The target was the PilZ domain of the flagellar brake protein YcgR from Leptothrix cholodnii.

Target sequence: QRRDGFRVRPVGHACPELQLRVSGPTDTELTLRVLDLSHGGLALFLPDDQPALPVGTSVRAARLALDPLTQVQVALRVVHVAPLKESAHGSRLGCEIEGLSGVASRTLQRYID

Starting minibinder sequence: MKKLLKEAKALYDELEKAASRFEGMPGADPVFESARRLRAKLAKAIKELEKDPSPESYERAQDIYERARRLYNILERGLRRQ

In silico complex, binder last:
Amino acid sequence: QRRDGFRVRPVGHACPELQLRVSGPTDTELTLRVLDLSHGGLALFLPDDQPALPVGTSVRAARLALDPLTQVQVALRVVHVAPLKESAHGSRLGCEIEGLSGVASRTLQRYID
Amino acid sequence: MKKLLKEAKALYDELEKAASRFEGMPGADPVFESARRLRAKLAKAIKELEKDPSPESYERAQDIYERARRLYNILERGLRRQ
């Protein structure tokens, strides 16, 4: 299924992204690269030019763009933060997916499989 | 090159000033941590550029400057919303 989209666009342009809004004094909207994805979680790249997202941060309505035509809403909680090497200028956030609709769950499972 | 050093040194100070305006706000700890970290990177890049001016040290300083400026803009935007 996933190999069929190559004819329209290079596969490298279809890297998943996650759009979220972080409440707090900066109230920032972010679009973060997805580093890896599983049915129960995902890892994000947080650039060091953005406010930190500590362990325990919850986001109720993040939008996961799996490709240009496929987007699902997820709820997340940050459960792990690891700095990457200095040249990467960012951190890896390990997140649990806490909420998916039945449609979103089936869509995500199809992408992972 | 001298222009980048002047602007980077100014931003180093301005980022601290912007972050300090969040003092006492709920949820401000991420602001202080992020500012502290980027200011340290900026200071290091400034020192490296002063000590060994090269295309490589210039590019690193420019990159860190732009990252610090983006954080600064986020903080200023957040303060305007208060």
């Amino acid at each position: 299924q996933r190999r069929d989209g190559f004819r329209v666009r290079p596969v490298g342009h279809a890297c998943p992204e996650l759009q979220l809004r972080v409440s707090g004094p900066t109230d920032t909207e972010l679009t973060l690269r997805v580093l890896d994805l599983s049915h129960g979680g995902l890892a994000l790249f947080l650039p060091d030019d953005q406010p930190a997202l500590p362990v325990g941060t919850s986001v109720r309505a993040a939008r996961l763009a799996l490709d240009p035509l496929t987007q699902v809403q997820v709820a997340l909680r940050v459960v792990h933060v690891a700095p990457l090497k200095e040249s990467a200028h960012g951190s890896r956030l390990g997140c649990e997916i806490e909420g998916l609709s039945g449609v979103a769950s089936r869509t995500l499972q199809r992408y992972i499989d | 090159m001298k222009k980048l050093l002047k602007e980077a040194k100014a931003l180093y100070d301005e980022l601290e000033k912007a972050a300090s305006r969040f003092e006492g706000m709920p949820g401000a700890d991420p602001v202080f941590e992020s500012a502290r970290r980027l200011r340290a990177k900026l200071a290091k890049a400034i020192k490296e550029l002063e000590k060994d001016p090269s295309p490589e040290s210039y590019e690193r300083a420019q990159d860190i400057y732009e990252r610090a400026r983006r954080l600064y803009n986020i903080l200023e935007r957040g303060l305007r919303r208060q």

All structures and outcomes here were predictions, with no measured affinities behind them.

Trial 1 put serine in place of the binder's Pro30, Ile64 and Ile74, and isoleucine in place of Val31. The variant ranked far lower than the starting sequence, which remained the working design. Pro30 had rested against target Ala52, and Ile74 against target Thr26, Gln50 and Pro51. No reliable binding mode emerged, plausibly because small, polar serines could not replace that nonpolar packing.

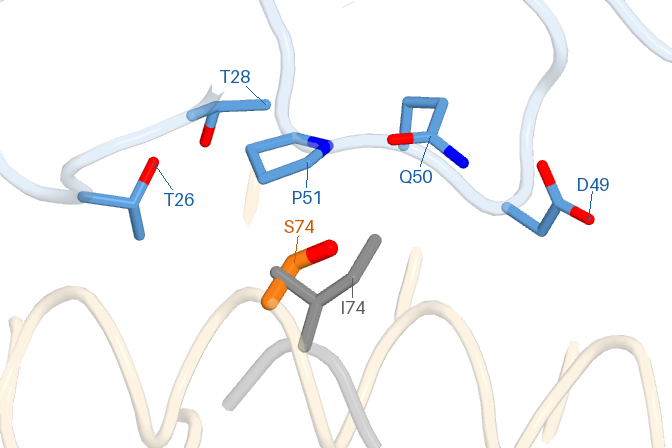
Serine (orange) in place of binder Ile74 (gray), with target residues in blue, including Thr26, Gln50 and Pro51. Here and below, any dashes link polar atoms that lie close in one sampled model; the text follows the consensus of the predictions, so the two can differ.

Trial 2, threonine in place of Ser57 in the binder's third helix, left the ranking essentially unchanged and was not kept. Neither side chain made sustained contact with the target, and the contacts gained and lost elsewhere brought no net benefit.

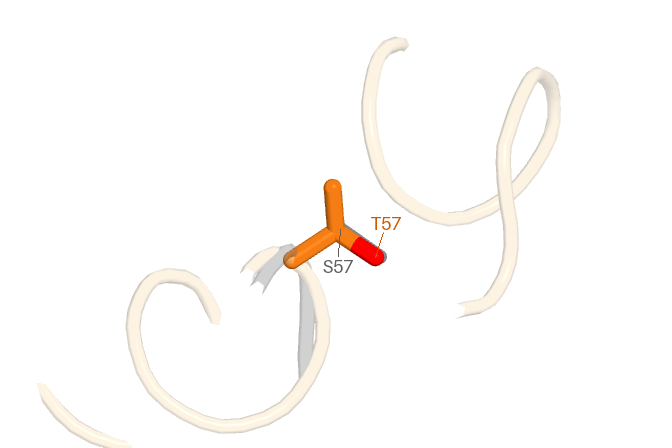
Threonine in place of binder Ser57, with no target residue nearby.

In trial 3 the binder received aspartate in place of Met25, alanine in place of Pro30, glutamine in place of Leu38 and asparagine in place of Arg67. Predicted affinity was far lower. The first three original residues had packed against target Pro25, Ala52 and Asp48, respectively, while Arg67 had formed a salt bridge with that aspartate. The complex became uncertain, perhaps because several supports went at once.

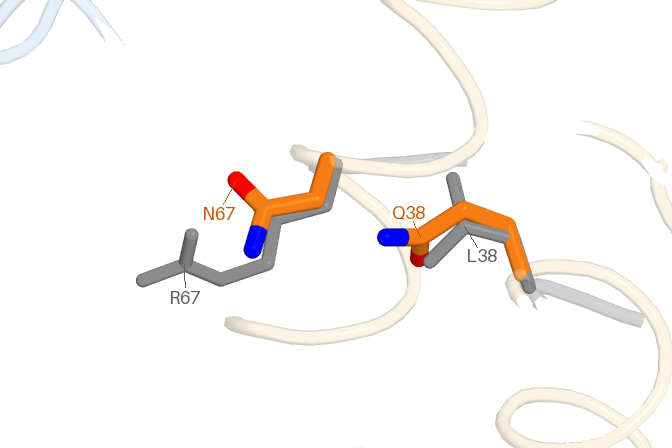
Asparagine in place of binder Arg67 and glutamine in place of Leu38, with old and new binders superimposed.

Trial 4 combined threonine in place of binder Ser34, serine in place of Asp63, leucine in place of Ile64 and lysine in place of Arg69. It came out behind in the prediction. Ser34, in the second helix, had hydrogen-bonded to the backbone of target Gln50 and Ala52. Threonine kept only the latter bond, although it also touched target Pro51. Its extra methyl group may have disturbed the fit, since binder Met25, Leu38 and Ile74 all lost packing, but the other edits could have contributed.

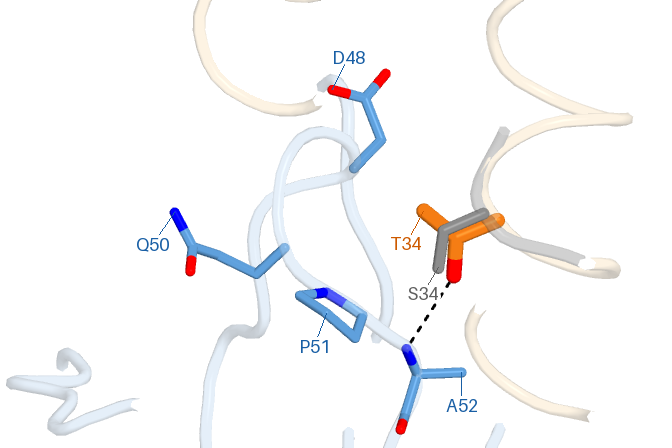
Threonine in place of binder Ser34, beside target Gln50, Pro51 and Ala52.

Trial 5 introduced serine in place of binder Glu48, arginine in place of Glu59, tyrosine in place of Arg60 and asparagine in place of Arg67. The predicted effect was negative. The short, neutral asparagine lay against target Asp49, giving up arginine's salt bridge to target Asp48 and its contact with His89. Binder Tyr60 reached target Glu86 and His89, and binder Arg37 paired with target Asp48, but these gains apparently did not compensate.

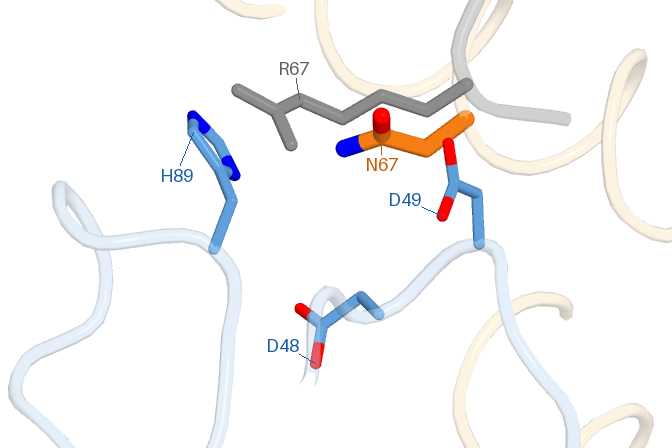
Asparagine in place of binder Arg67, near target Asp48, Asp49 and His89.

Trial 6, isoleucine in place of binder Gly27, ranked far lower. This glycine, in the loop after the first helix, had only grazed target Pro25, yet the variant could not be placed with confidence. The loop probably needed either the space or the backbone angles that glycine allows.

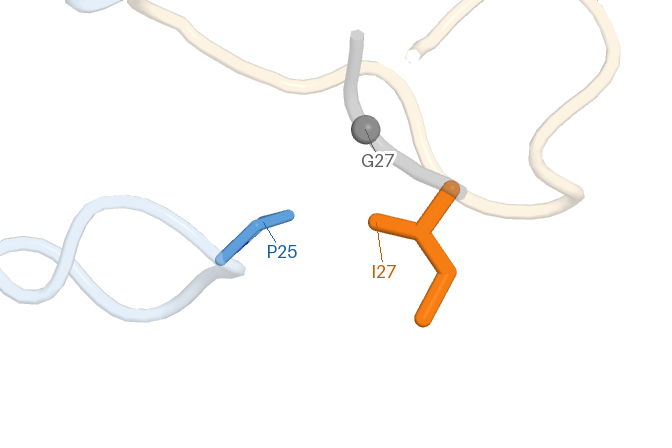
Isoleucine in place of binder Gly27, beside target Pro25.

Trial 7 tested serine in place of binder Ile74 alone, and predicted affinity was much lower. Isoleucine had reached from the third helix to two target loops, one bearing Thr26 and the other Gln50 and Pro51. Without it no dependable complex was found, suggesting that it was a hydrophobic anchor. This edit alone could have accounted for trial 1.

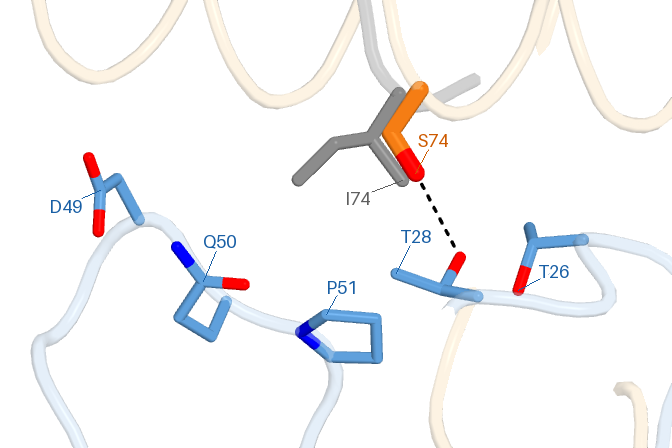
Serine in place of binder Ile74, with target Thr26, Gln50 and Pro51.

Trial 8 put glycine in place of Ala28, at the start of the binder's second helix. It ranked higher and became the working design. Both residues merely brushed target Pro25, but binder Val31 now settled against target Thr26. Removing a methyl group may have let this end of the helix sit more snugly.

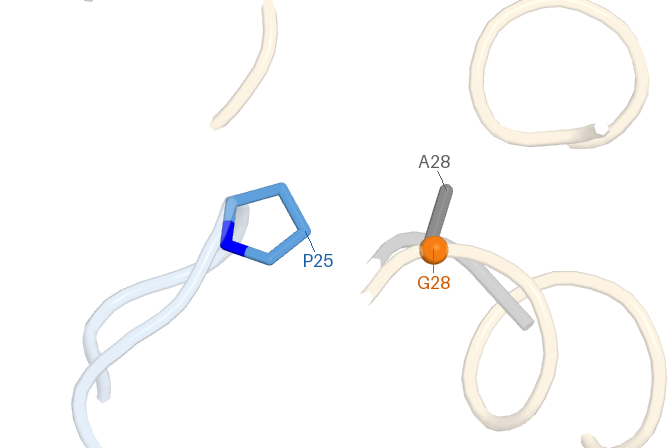
Glycine in place of binder Ala28, next to target Pro25.

In trial 9, leucine in place of both Phe32 and Ala61 of the binder made no appreciable difference to the prediction and was not retained. Neither position engaged the target. Binder Ser34 gained packing with target Pro51, while binder Met25 and Val31 lost theirs with target Pro25 and Thr26.

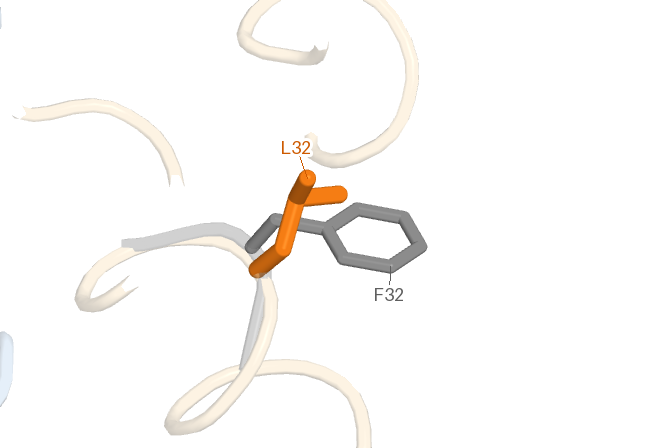
Leucine in place of binder Phe32, with no target residue in range.

Trial 10 gave the binder aspartate in place of Glu7, alanine in place of Ser20 and Gly78, and serine in place of Asp63. It ranked about level, so the working design stood. Ala78 added packing against target Thr26, and binder Arg67 hydrogen-bonded to target His89. Possibly offsetting these gains, binder Arg81 lost a salt bridge to target Asp27, and binder Arg70 approached the like-charged target Arg2.

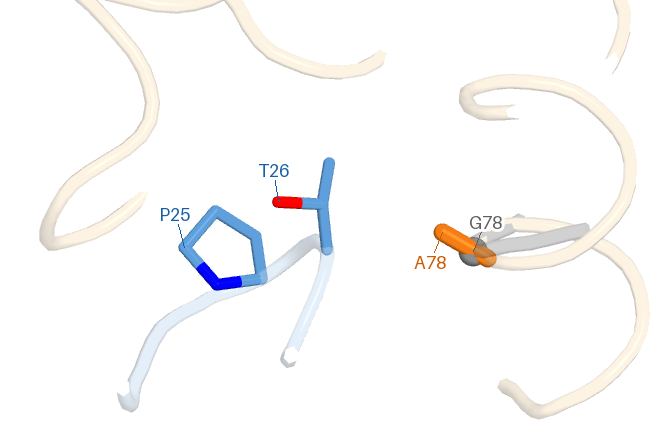
Alanine in place of binder Gly78, near target Pro25 and Thr26, with the binders superimposed.

Trial 11 brought asparagine in place of binder Phe22, tyrosine in place of Ser34, tryptophan in place of Arg37 and isoleucine in place of Gln82. The predicted effect was strongly negative. Phe22, in the first helix, had covered target Pro25 and Thr26, and Ser34 had bonded to the backbone of target Ala52. Losing an aromatic ring against proline and crowding the serine site were both plausible causes, but the new complex was too uncertain to interpret.

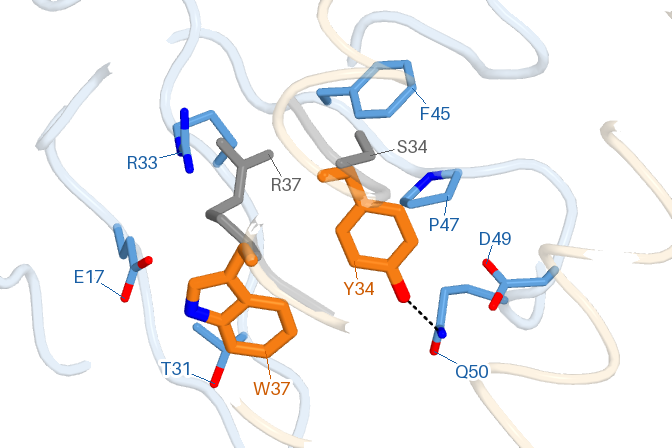
Tyrosine in place of binder Ser34 and tryptophan in place of Arg37, overlaid near target Arg33, Phe45 and Pro47.

Trial 12 used phenylalanine in place of binder Gly27 and tyrosine in place of Leu38, Ile64 and Leu71. It came out far behind in the prediction. Leu38 had contacted target Asp48, and Leu71 had lain along target Asp49, Gln50 and Pro51. No trustworthy arrangement remained. The rings may have been too bulky, although trial 6 suggested that replacing Gly27 could have sufficed.

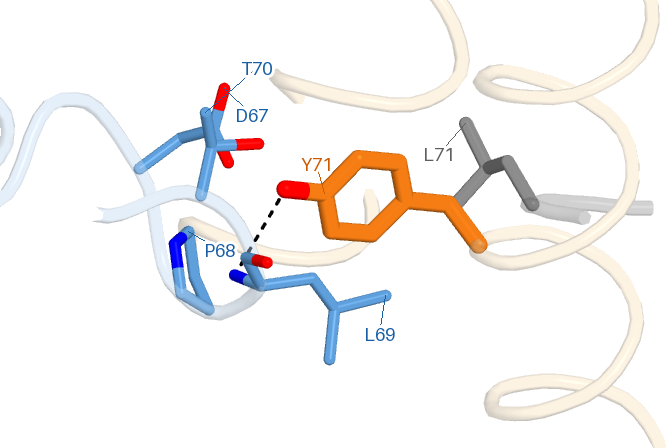
Tyrosine in place of binder Leu71, overlaid near target Asp67, Pro68, Leu69 and Thr70.

Trial 13 placed four edits in the binder: methionine in place of Gly28, phenylalanine in place of Pro30, leucine in place of Ser34 and glutamine in place of Ile74. Predicted affinity was far lower, and the binder's position was doubtful. Pro30 had fitted against target Ala52 and Pro54, leucine lacked serine's hydrogen-bonding hydroxyl, and a polar residue again replaced Ile74. Any of these changes, or the loss of the favorable glycine, could have mattered.

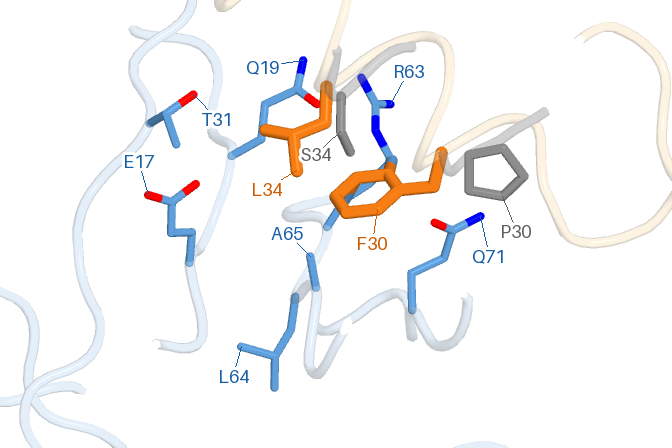
Phenylalanine in place of binder Pro30 and leucine in place of Ser34, overlaid near target Gln19, Arg63 and Ala65.

Trial 14 carried phenylalanine in place of binder Pro26, arginine in place of Lys41 and Leu71, and histidine in place of Asp63. The variant ranked much lower and had no well-defined binding mode. Arginine could in principle have preserved the salt bridge from Lys41 to target Asp48, but at position 71 it put a long, charged group into a packing site. The individual effects were not separable here.

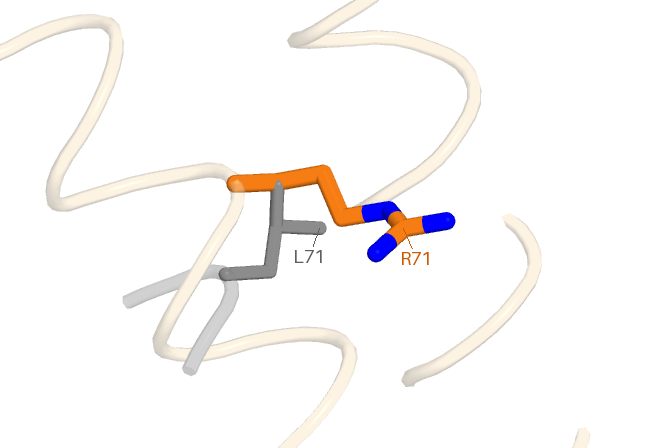
Arginine in place of binder Leu71, with the binders superimposed and no target residue nearby.

In trial 15 the binder had alanine in place of Gly28, lysine in place of Phe32 and Leu38, and glutamate in place of Ile64. Predicted affinity was lower. Lys38 formed a salt bridge with target Asp48, but binder Arg67 lost its own. Glu64 hydrogen-bonded to target His89 while bringing a probably repulsive charge near that same aspartate. With alanine restored, binder Val31 also lost the packing gained in trial 8.

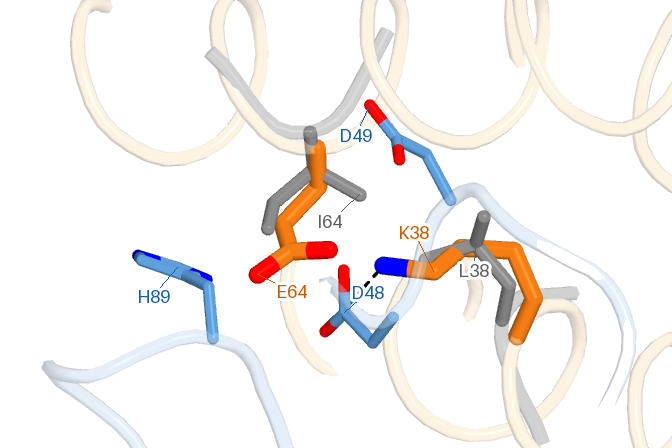
Lysine in place of binder Leu38 and glutamate in place of Ile64, near target Asp48, Asp49 and His89.

Trial 16 combined arginine in place of binder Lys17, serine in place of Asp63, alanine in place of Ile64 and threonine in place of Ala68. It came out ahead in the prediction, and all four edits entered the working design. None of the new residues did more than graze the target, but binder Arg67 gained packing with target Asp49 and a hydrogen bond to target His89. Smaller neighbors may have helped position the arginine, although no single edit could be credited.

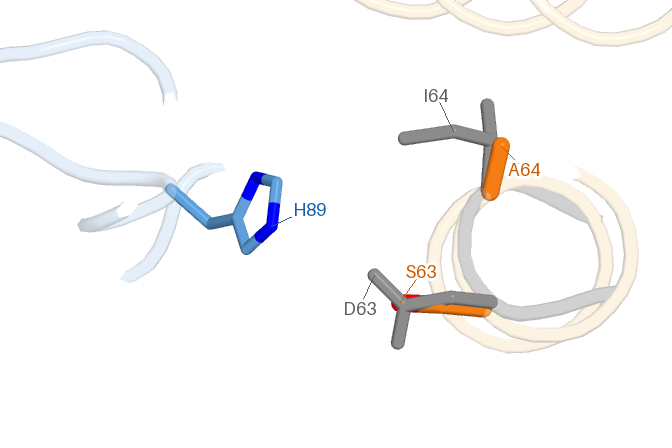
Serine in place of binder Asp63 and alanine in place of Ile64, beside target His89.

Trial 17 put glutamate in place of Gln62 and asparagine in place of Tyr72, both in the binder's third helix. The predicted effect was positive, and both were carried forward. Neither position made steady contact before or after. Binder Arg67 gained packing against target Asp48, but the contacts did not reveal how the edits brought this about.

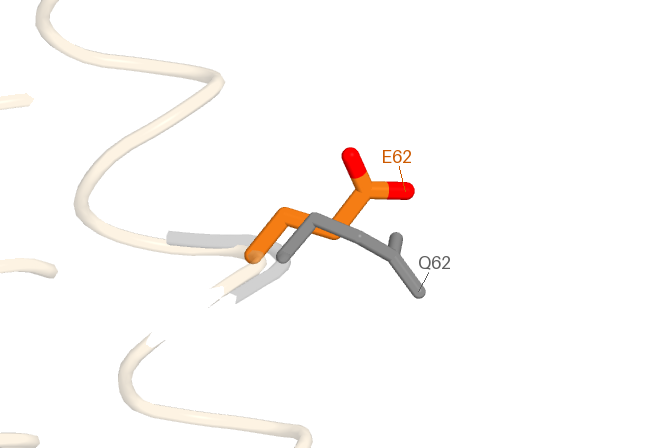
Glutamate in place of binder Gln62, with no target residue nearby.

Trial 18 tested aspartate in place of binder Ser63, valine in place of Ala64, alanine in place of Thr68 and tyrosine in place of Asn72. It ranked lower than the working design. Three edits restored starting residues, and binder Arg67 lost its packing against target Asp48, again suggesting that these positions acted indirectly.

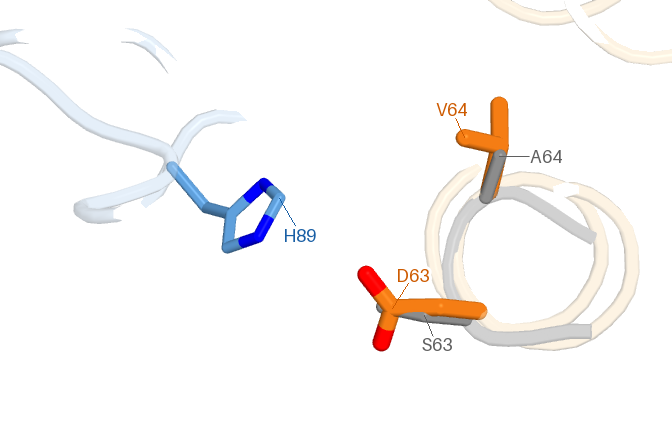
Aspartate in place of binder Ser63 and valine in place of Ala64, near target His89.

Trial 19, phenylalanine in place of binder Pro26, came out far behind in the prediction. The ring packed against target Pro25, which the proline had only skimmed, and other contacts appeared too. However, binder Met25, Val31 and Leu71 lost their packing with target Pro25, Thr26 and Pro51, respectively. The rigid proline may have held the loop in a useful shape, which would also fit trial 14.

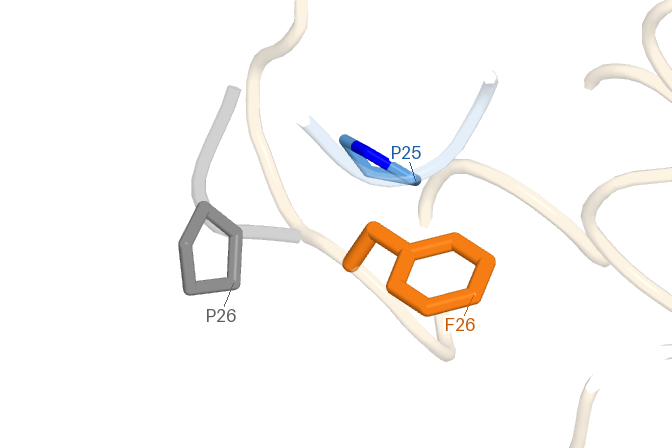
Phenylalanine in place of binder Pro26, beside target Pro25, with the binders superimposed.

The best design overall came from trial 17. It ranked far higher than the start, had a confidently predicted interface, and carried seven new residues: Arg17, Gly28, Glu62, Ser63, Ala64, Thr68 and Asn72.

Final sequence: MKKLLKEAKALYDELERAASRFEGMPGGDPVFESARRLRAKLAKAIKELEKDPSPESYERAESAYERTRRLNNILERGLRRQ

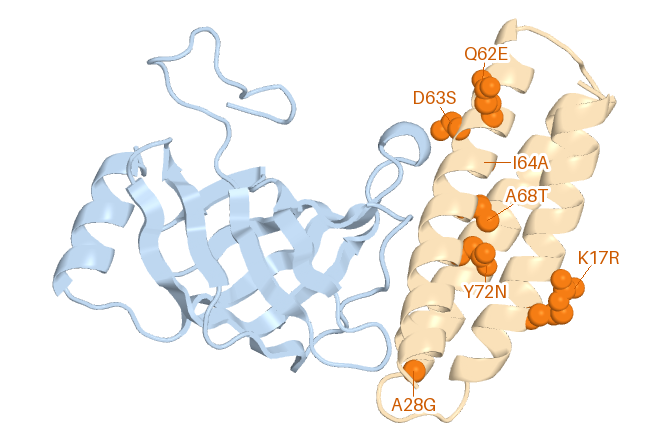
The final complex, with the target pale blue, the binder pale orange and side chains that differ from the start as orange spheres.

The predictions favored a binder that laid nonpolar side chains across two target loops. Binder Phe22, Met25 and Val31 covered target Pro25 and Thr26, binder Pro30, Leu38 and Leu71 lined the target stretch from Asp48 to Pro54, and binder Ile74 spanned both. A small hydrogen-bonding residue, binder Ser34, met the backbone of target Ala52. Basic residues answered the target's acids: binder Lys41 and Arg67 paired with Asp48, Arg70 with Asp49, Lys44 with Glu86, and Arg81 with Asp27. Of these binder contact positions, only Ile74 was tested alone.

The predictions also favored keeping Pro26, Gly27 and Gly28 where the binder's loop entered its second helix and, less certainly, small residues at positions 63 and 64 near Arg67. They disfavored bulk in that loop and a polar residue at position 74. Combined edits further argued against large side chains at positions 34 and 71, removing Arg67, and adding negative charge near target Asp48. Every predicted gain left the main contact residues intact and changed their surroundings.